# Mutating a nanobody against CbiX

An arginine projects from a β-strand of the target, beside exposed isoleucine and valine side chains. The target is the cobalamin biosynthesis protein CbiX from an unclassified Acidiferrobacter. All structures and effects here are computed rather than measured, so real binding may differ.

Target: MSPDARRARRVPRGIVTGGEGHLLVAHGSSDTRWRAPFEELARRLACRHPACPVVLSYLERAAPDVPRALSDLYHRGCRQIRVSPLFLSHGRHLQHDLPDLLADARRRHPDLIIVCAPALGERQDFLAALLAVLA

Starting nanobody: QVQLVESGGGLVQAGGTLKLSCAASGSTFSKYVFAWYRQAPGKQRELVASIQPDGEANYADSVKGRFTISKDNAENTLYLRMNSLKPEDTAVYYCKALRWYDYENEEYWGQGTQVTVSS

The predicted pose of the binder on its target:
Amino acid sequence: MSPDARRARRVPRGIVTGGEGHLLVAHGSSDTRWRAPFEELARRLACRHPACPVVLSYLERAAPDVPRALSDLYHRGCRQIRVSPLFLSHGRHLQHDLPDLLADARRRHPDLIIVCAPALGERQDFLAALLAVLA
Amino acid sequence: QVQLVESGGGLVQAGGTLKLSCAASGSTFSKYVFAWYRQAPGKQRELVASIQPDGEANYADSVKGRFTISKDNAENTLYLRMNSLKPEDTAVYYCKALRWYDYENEEYWGQGTQVTVSS
């Protein structure tokens, strides 16, 4: 018998496996109005997936920053973290800043798996949704 | 729909070397995060090593410098080369594949391969 009977286990769509956390990463701003849509998104995600902790973090000008948010999820018991960069752009943040922060976190926490999604502009599902809104 | 099949386990003397393979079936191998876990009798399953789609590898402290994770995208195969094996490395070793998309994540585990290191 496999140790956790999890070989071949399927994860139903829309359900996150236990021990997984979700990190949202936005650019950041000291302007409360700039942050409000991201805060609402985080709240809605947490409601939709109550077993998966959701933390919103920022690369600059707002708290928490990415390292602190990752540490928070880790200390809550998450050993698998999914990262959603909330950028449309392929710019410096996705090429350098965020990957470096995630690599640092993996080194600090060797028992942690971090999986990072592509930028929103690279996701076909996002582009389809955006087209539906704009058309 | 990824199936993972581990091989390469066996009995080896302390100080020896083994190379584990995990053959993956299905598409998009290059986009997965892969990992090796192990579970010794009476212990919790623990992460041994992981490799990102871009090739970044990370290791548990207990295996750093001795184990190397790698992958071959052309052959859809994940590897774990284990050098300088110790009796405490005795465990069932499992491969895992994980891909990010929305909340409908696909997470796949192999059946495991036994590694036994005798002193």

Numbering is sequential along each chain, not by an antibody scheme. Each design mutates the baseline, the best nanobody so far.

Design 1. Asn58 contacts target Arg106, Leu98 covers target Gln80, Ile113 and Val115, Asp102 lies near target Asp125, and Glu106 has no steady partner. Would the nanobody bind better or worse after Asn58 to Gly, Leu98 to Gln, Asp102 to Phe and Glu106 to Asn? Result: Much worse, by prediction. No reliable complex emerges, possibly because polar glutamine suits the hydrophobic patch poorly.

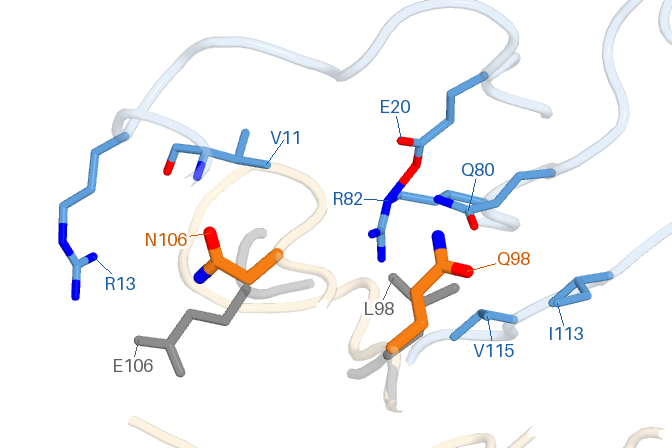
Leu98 to Gln and Glu106 to Asn on the earlier pose, with old side chains gray, new ones orange, and target residues, including Ile113 and Val115, blue. Here and below, any dashes link polar atoms that lie close in one sampled model; the text follows the consensus of the predictions, so the two can differ.

Design 2. Asn58 meets target Arg106, Tyr59 grazes target Pro110, Glu104 is unengaged, and Asn105 hydrogen-bonds to target Glu20 and Arg82. What happens with Asn58 to Ile, Tyr59 to Lys, Glu104 to Gln and Asn105 to Ser? Result: Predicted binding gets far weaker. The nanobody cannot be placed confidently; losing Asn105's bonds may contribute.

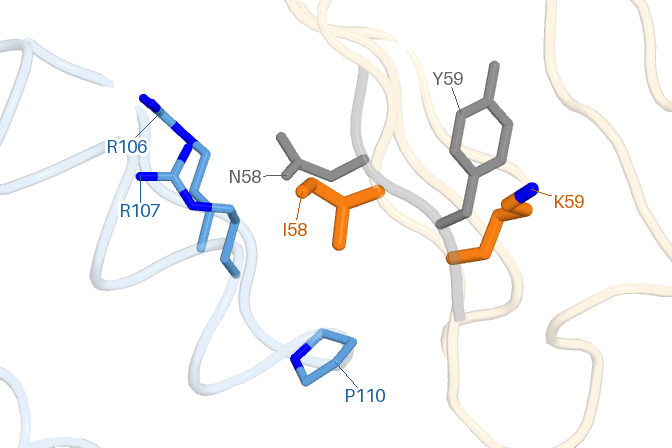
Asn58 to Ile and Tyr59 to Lys near target Arg106, Arg107 and Pro110.

Design 3. Arg99 brushes target Val115, and Asn105 bonds to target Glu20 and Arg82. Do Arg99 to Gly and Asn105 to Gln help or harm? Result: Neither, really, as modelled, so the baseline stays. The pose shifts and Gly99 has no steady contact. Gln105 bonds to target Glu20 but only rests against Arg82.

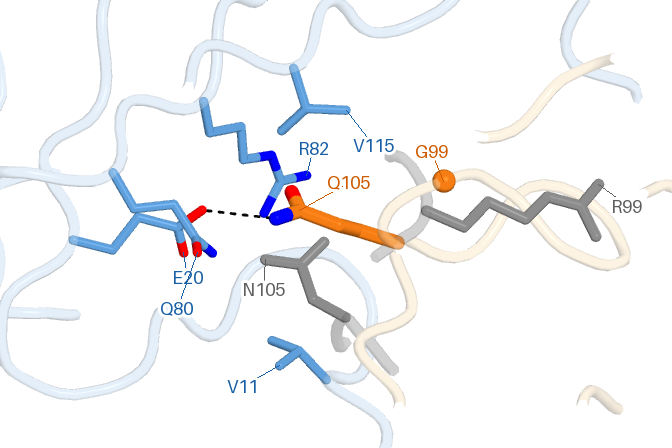
Asn105 to Gln and Arg99 to Gly near target Glu20, Arg82 and Val115.

Design 4. Arg99 only skims target Val115. What is the impact of Arg99 to Gly alone? Result: Predicted binding strength increases, making this the baseline. In a shifted pose, Gly99's backbone hydrogen-bonds to target Arg82. Glycine may let the CDR3 loop settle closer while removing a like charge, a benefit Gln105 apparently offsets in design 3.

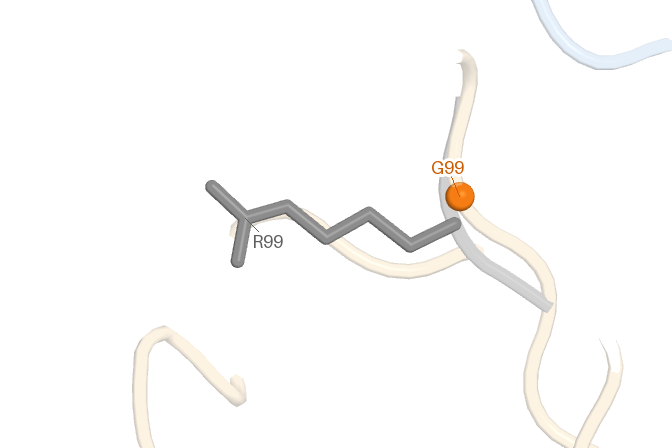
Arg99 to Gly, with no target residue close enough to draw.

Design 5. Leu98, in CDR3, covers target Gln80, Ile113 and Val115. Would binding be better or worse after Leu98 to Arg? Result: Far worse, the model suggests. No dependable pose remains, probably because burying a charge against isoleucine and valine is costly.

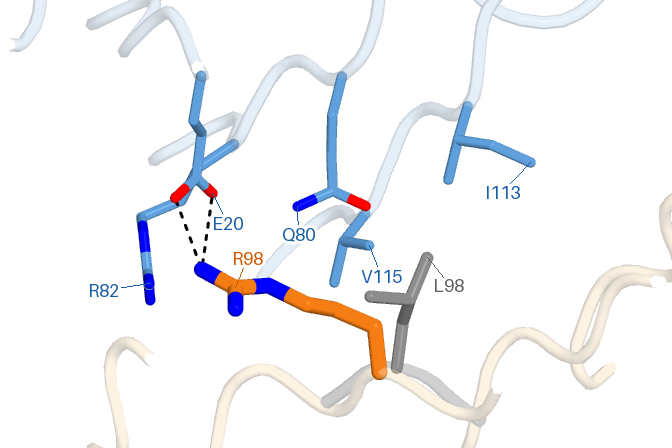
Leu98 to Arg near target Gln80, Ile113 and Val115.

Design 6. Tyr101 grazes target Arg82, and Tyr103 leans on it. What happens with Tyr101 to Trp and Tyr103 to His? Result: Predicted binding improves, and both mutations are kept. Their own contacts are similar, but the pose moves: nanobody Trp100 gains target Cys116, while Gly99 loses its backbone bond. The gain may come from reseating the loop.

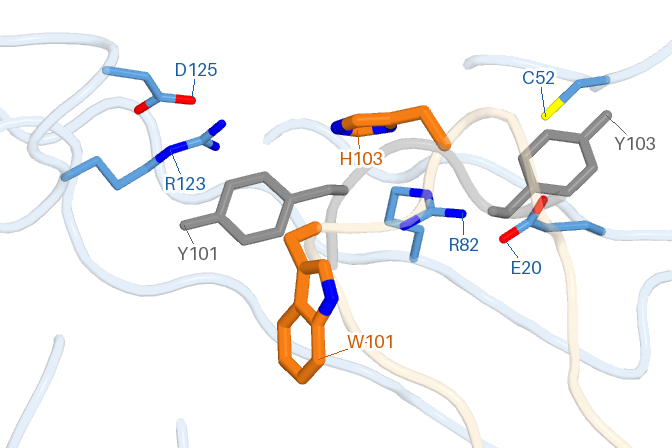
Tyr103 to His and Tyr101 to Trp near target Arg82, Arg123 and Asp125.

Design 7. Glu56 touches target Ala103 and salt-bridges Arg106, while Ala57 is unengaged. Trp100 lies against target Cys116, Ala117, Pro118 and Arg123, and Glu106 brushes target Arg10. Do Glu56 to Asp, Ala57 to Thr, Trp100 to Tyr and Glu106 to Tyr help or harm? Result: Neither, by prediction, and the baseline stands. Asp56 pairs with target Arg106 and Arg107, while Tyr100 covers only target Ala117 and Pro118. New polar contacts may balance the lost packing.

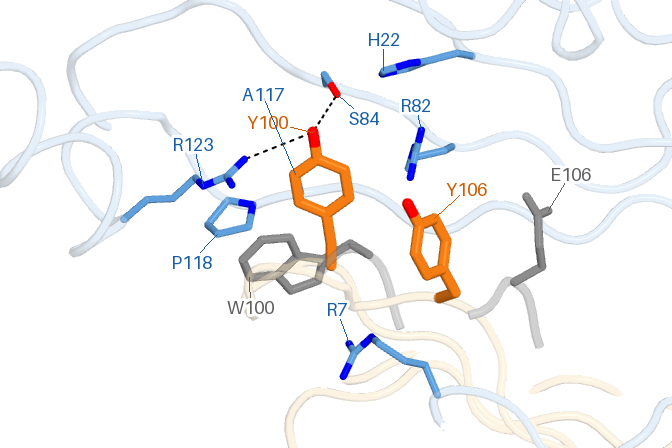
Trp100 to Tyr and Glu106 to Tyr near target Arg82, Ala117 and Pro118.

Design 8. In CDR2, Glu56 and Asn58 engage target Arg106, and Tyr59 skims target Pro110; Tyr108 has no steady partner. What is the impact of Glu56 to Thr, Asn58 to His, Tyr59 to His and Tyr108 to Phe? Result: Computed binding strength decreases sharply. His58 bonds to target Pro110's backbone, but Thr56 disengages, and the shifted nanobody loses hydrogen bonds to target Ile114 and Arg82. The missing salt bridge plausibly contributes.

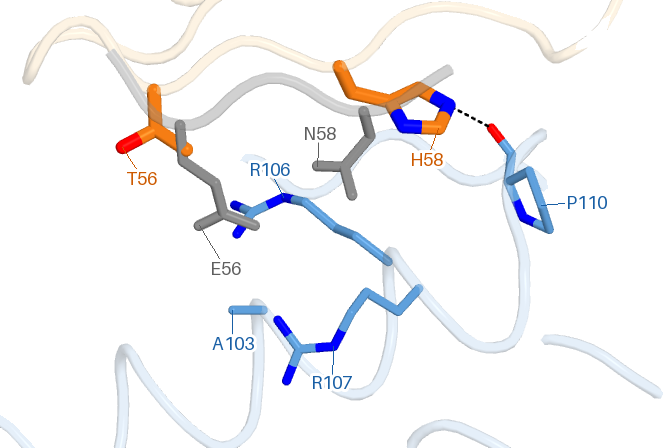
Asn58 to His and Glu56 to Thr near target Arg106 and Pro110.

Design 9. Tyr59 grazes target Pro110, Lys96 bonds to target Gln80, Leu98 covers the hydrophobic patch, and Gly99 brushes target Arg82 and Val115. Would binding be better or worse after Tyr59 to Asn, Lys96 to Arg, Leu98 to Arg and Gly99 to Phe? Result: Much worse, as predicted binding goes. No credible complex appears, and Arg98, damaging alone in design 5, could suffice to explain it.

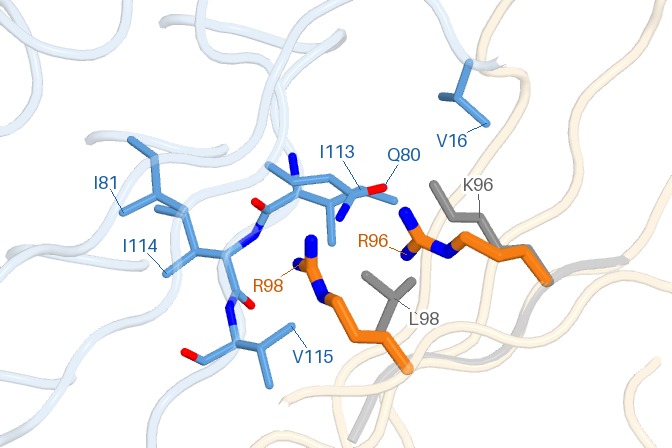
Leu98 to Arg and Lys96 to Arg on the earlier pose, near target Gln80, Ile113 and Val115.

Design 10. Glu56 pairs with target Arg106, while Gly99, Asp102's backbone and His103 gather around target Arg82. What happens with Glu56 to Arg, Gly99 to Ser, Asp102 to Ser and His103 to Asp? Result: Modelled binding gets weaker. Arg56 salt-bridges target Asp100 but sits near positive Arg106. Both serine backbones bond to target Arg82, yet Asp103 loses contact. Repulsion and lost packing probably outweigh the gains.

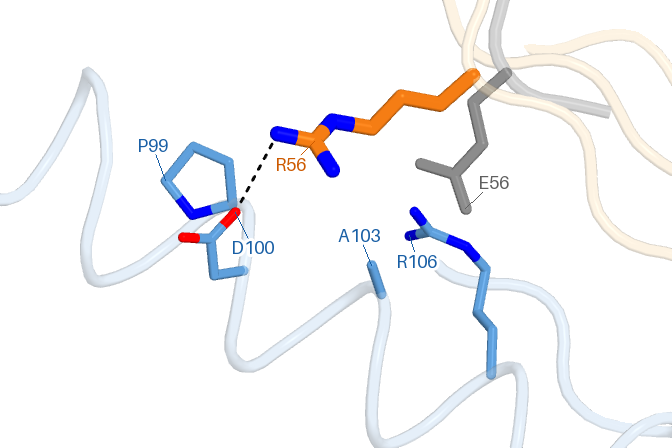
Glu56 to Arg near target Pro99, Asp100 and Arg106.

Design 11. Val33, in CDR1, touches target Val115, and Trp100 spans target Cys116 through Pro118, plus Arg123. Do Val33 to Glu and Trp100 to Glu help or harm? Result: They harm predicted binding severely. The pose becomes uncertain, likely because carboxylates replace nonpolar groups against a largely hydrophobic surface.

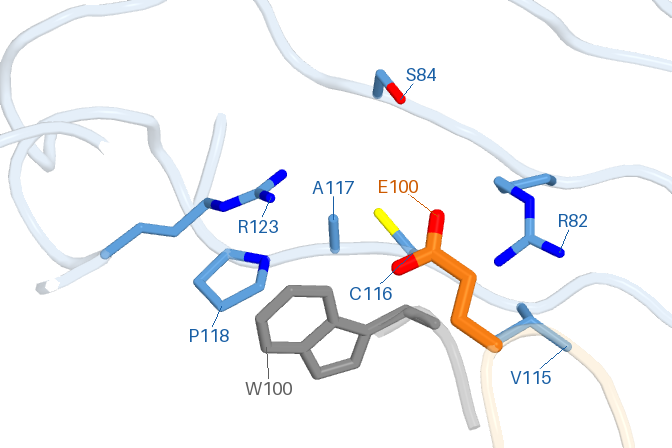
Trp100 to Glu on the earlier pose, near target Cys116, Ala117 and Pro118.

Design 12. Ala35 lightly contacts target Ile113, as Trp101 does target Arg82. What is the impact of Ala35 to Gln and Trp101 to Phe? Result: Expected binding strength decreases greatly. No reliable pose is found, which such faint contacts do not explain; glutamine may be too bulky for alanine's space.

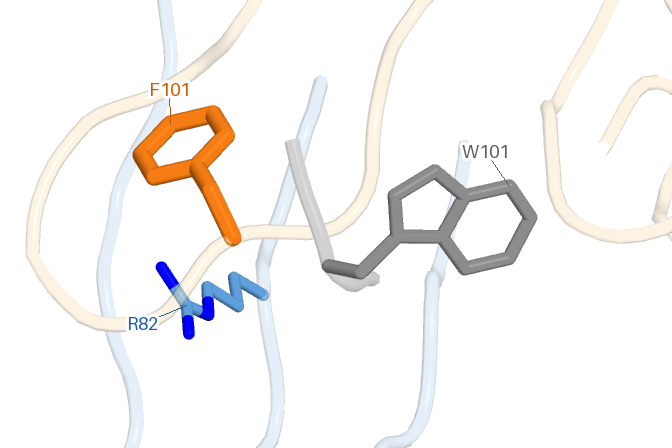
Trp101 to Phe beside target Arg82.

Design 13. Gln52 touches target Arg106 and bonds to Ile114's backbone. Tyr59 skims target Pro110, Glu107 grazes target Arg10, Val11 and Gln80, and Tyr108 is unengaged. Would binding be better or worse after Gln52 to Ile, Tyr59 to Gly, Glu107 to Asp and Tyr108 to Phe? Result: Worse, the prediction suggests. Ile52 still meets target Arg106, but its side chain cannot hydrogen-bond, and nanobody Glu56 loses its salt bridge. Both losses may matter.

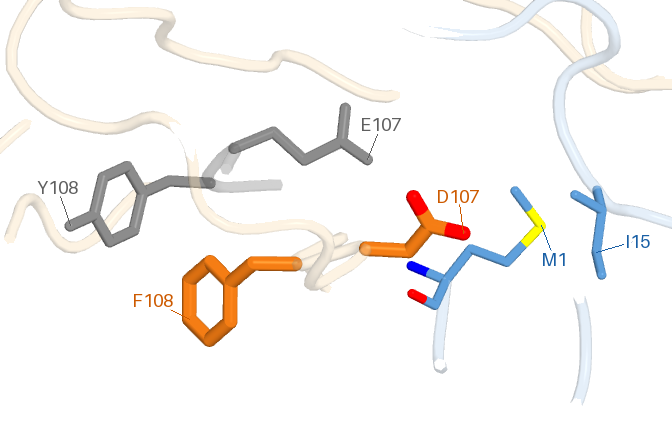
Glu107 to Asp and Tyr108 to Phe near target Met1 and Ile15, with the old binder laid onto the new pose.

Design 14. Leu98 covers target Gln80, Ile113 and Val115, Asn105 and Glu107 make only glancing contacts, including target Arg10, and Tyr108 has no steady partner. What happens with Leu98 to Tyr, Asn105 to Gln, Glu107 to Asp and Tyr108 to Asn? Result: Predicted binding improves, and all four join the baseline. Of these, only Tyr98 steadily touches the target, on leucine's patch. The pose shifts, bringing framework Tyr37 onto target Val16 but breaking hydrogen bonds to target Gln80 and Ile114. The broader ring may fit better, though no design isolates it.

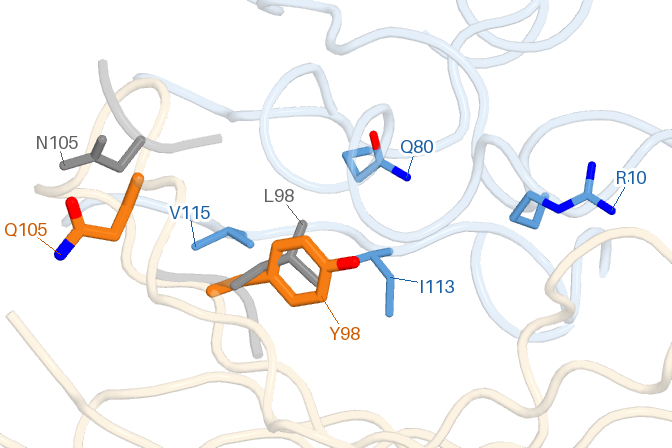
Leu98 to Tyr and Asn105 to Gln near target Arg10, Gln80, Ile113 and Val115.

Design 15. Gln52 rests against target Arg106, and Tyr98 against target Gln80, Ile113 and Val115. Do Gln52 to Asn and Tyr98 to Val help or harm? Result: They harm modelled binding. Val98 keeps the same partners, while Asn52 hardly reaches target Arg106. The shorter side chains probably pack less fully, although nanobody Glu56 gains a salt bridge to target Arg107.

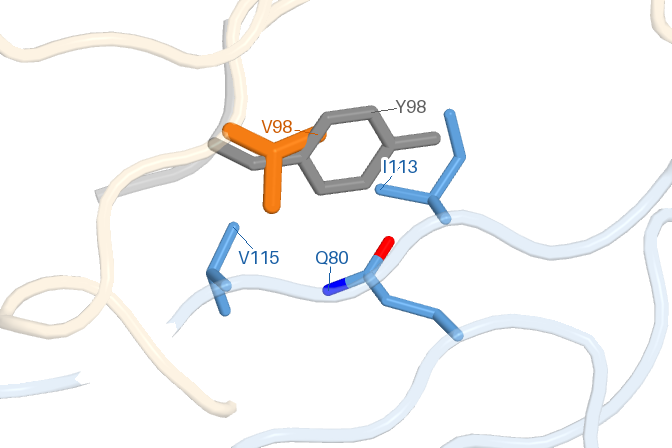
Tyr98 to Val near target Gln80, Ile113 and Val115.

Design 16. Trp100 covers target Cys116, Ala117, Pro118 and Arg123, and its backbone bonds to target Arg82. What is the impact of Trp100 to Ile? Result: Predicted binding strength decreases. Ile100 keeps the bond and adds target Val115, but loses Pro118 and Arg123. Hydrophobicity alone seemingly cannot replace the ring's reach.

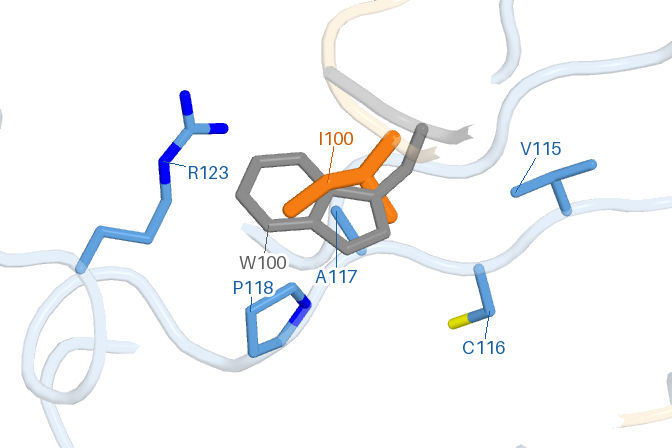
Trp100 to Ile near target Val115, Pro118 and Arg123.

The best overall is design 14, predicted to bind far better than the start. It carries Gly99, Trp101 and His103 forward and adds Tyr98, Gln105, Asp107 and Asn108.

Final nanobody: QVQLVESGGGLVQAGGTLKLSCAASGSTFSKYVFAWYRQAPGKQRELVASIQPDGEANYADSVKGRFTISKDNAENTLYLRMNSLKPEDTAVYYCKAYGWWDHEQEDNWGQGTQVTVSS

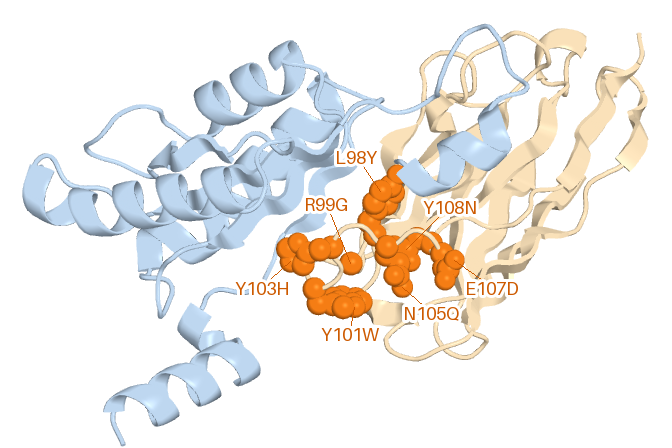
The final complex, with the target pale blue, the nanobody pale orange and mutated side chains as orange spheres.

Against CbiX, the predictions favor large aromatic side chains in CDR3: Tyr98 over target Ile113 and Val115, and Trp100 reaching target Pro118 and Arg123. They favor glycine at nanobody position 99, with Trp100's backbone and His103 holding target Arg82. In CDR2, they favor an acid at 56 and glutamine at 52 beside target Arg106. Nanobody Val33, Tyr37, Leu47 and Trp109 add nonpolar packing. The models argue against positive charge at 98 and isoleucine at 100 and, less certainly because other mutations came along, against acids at 33 and 100, bulk at 35, and losing the acid at 56.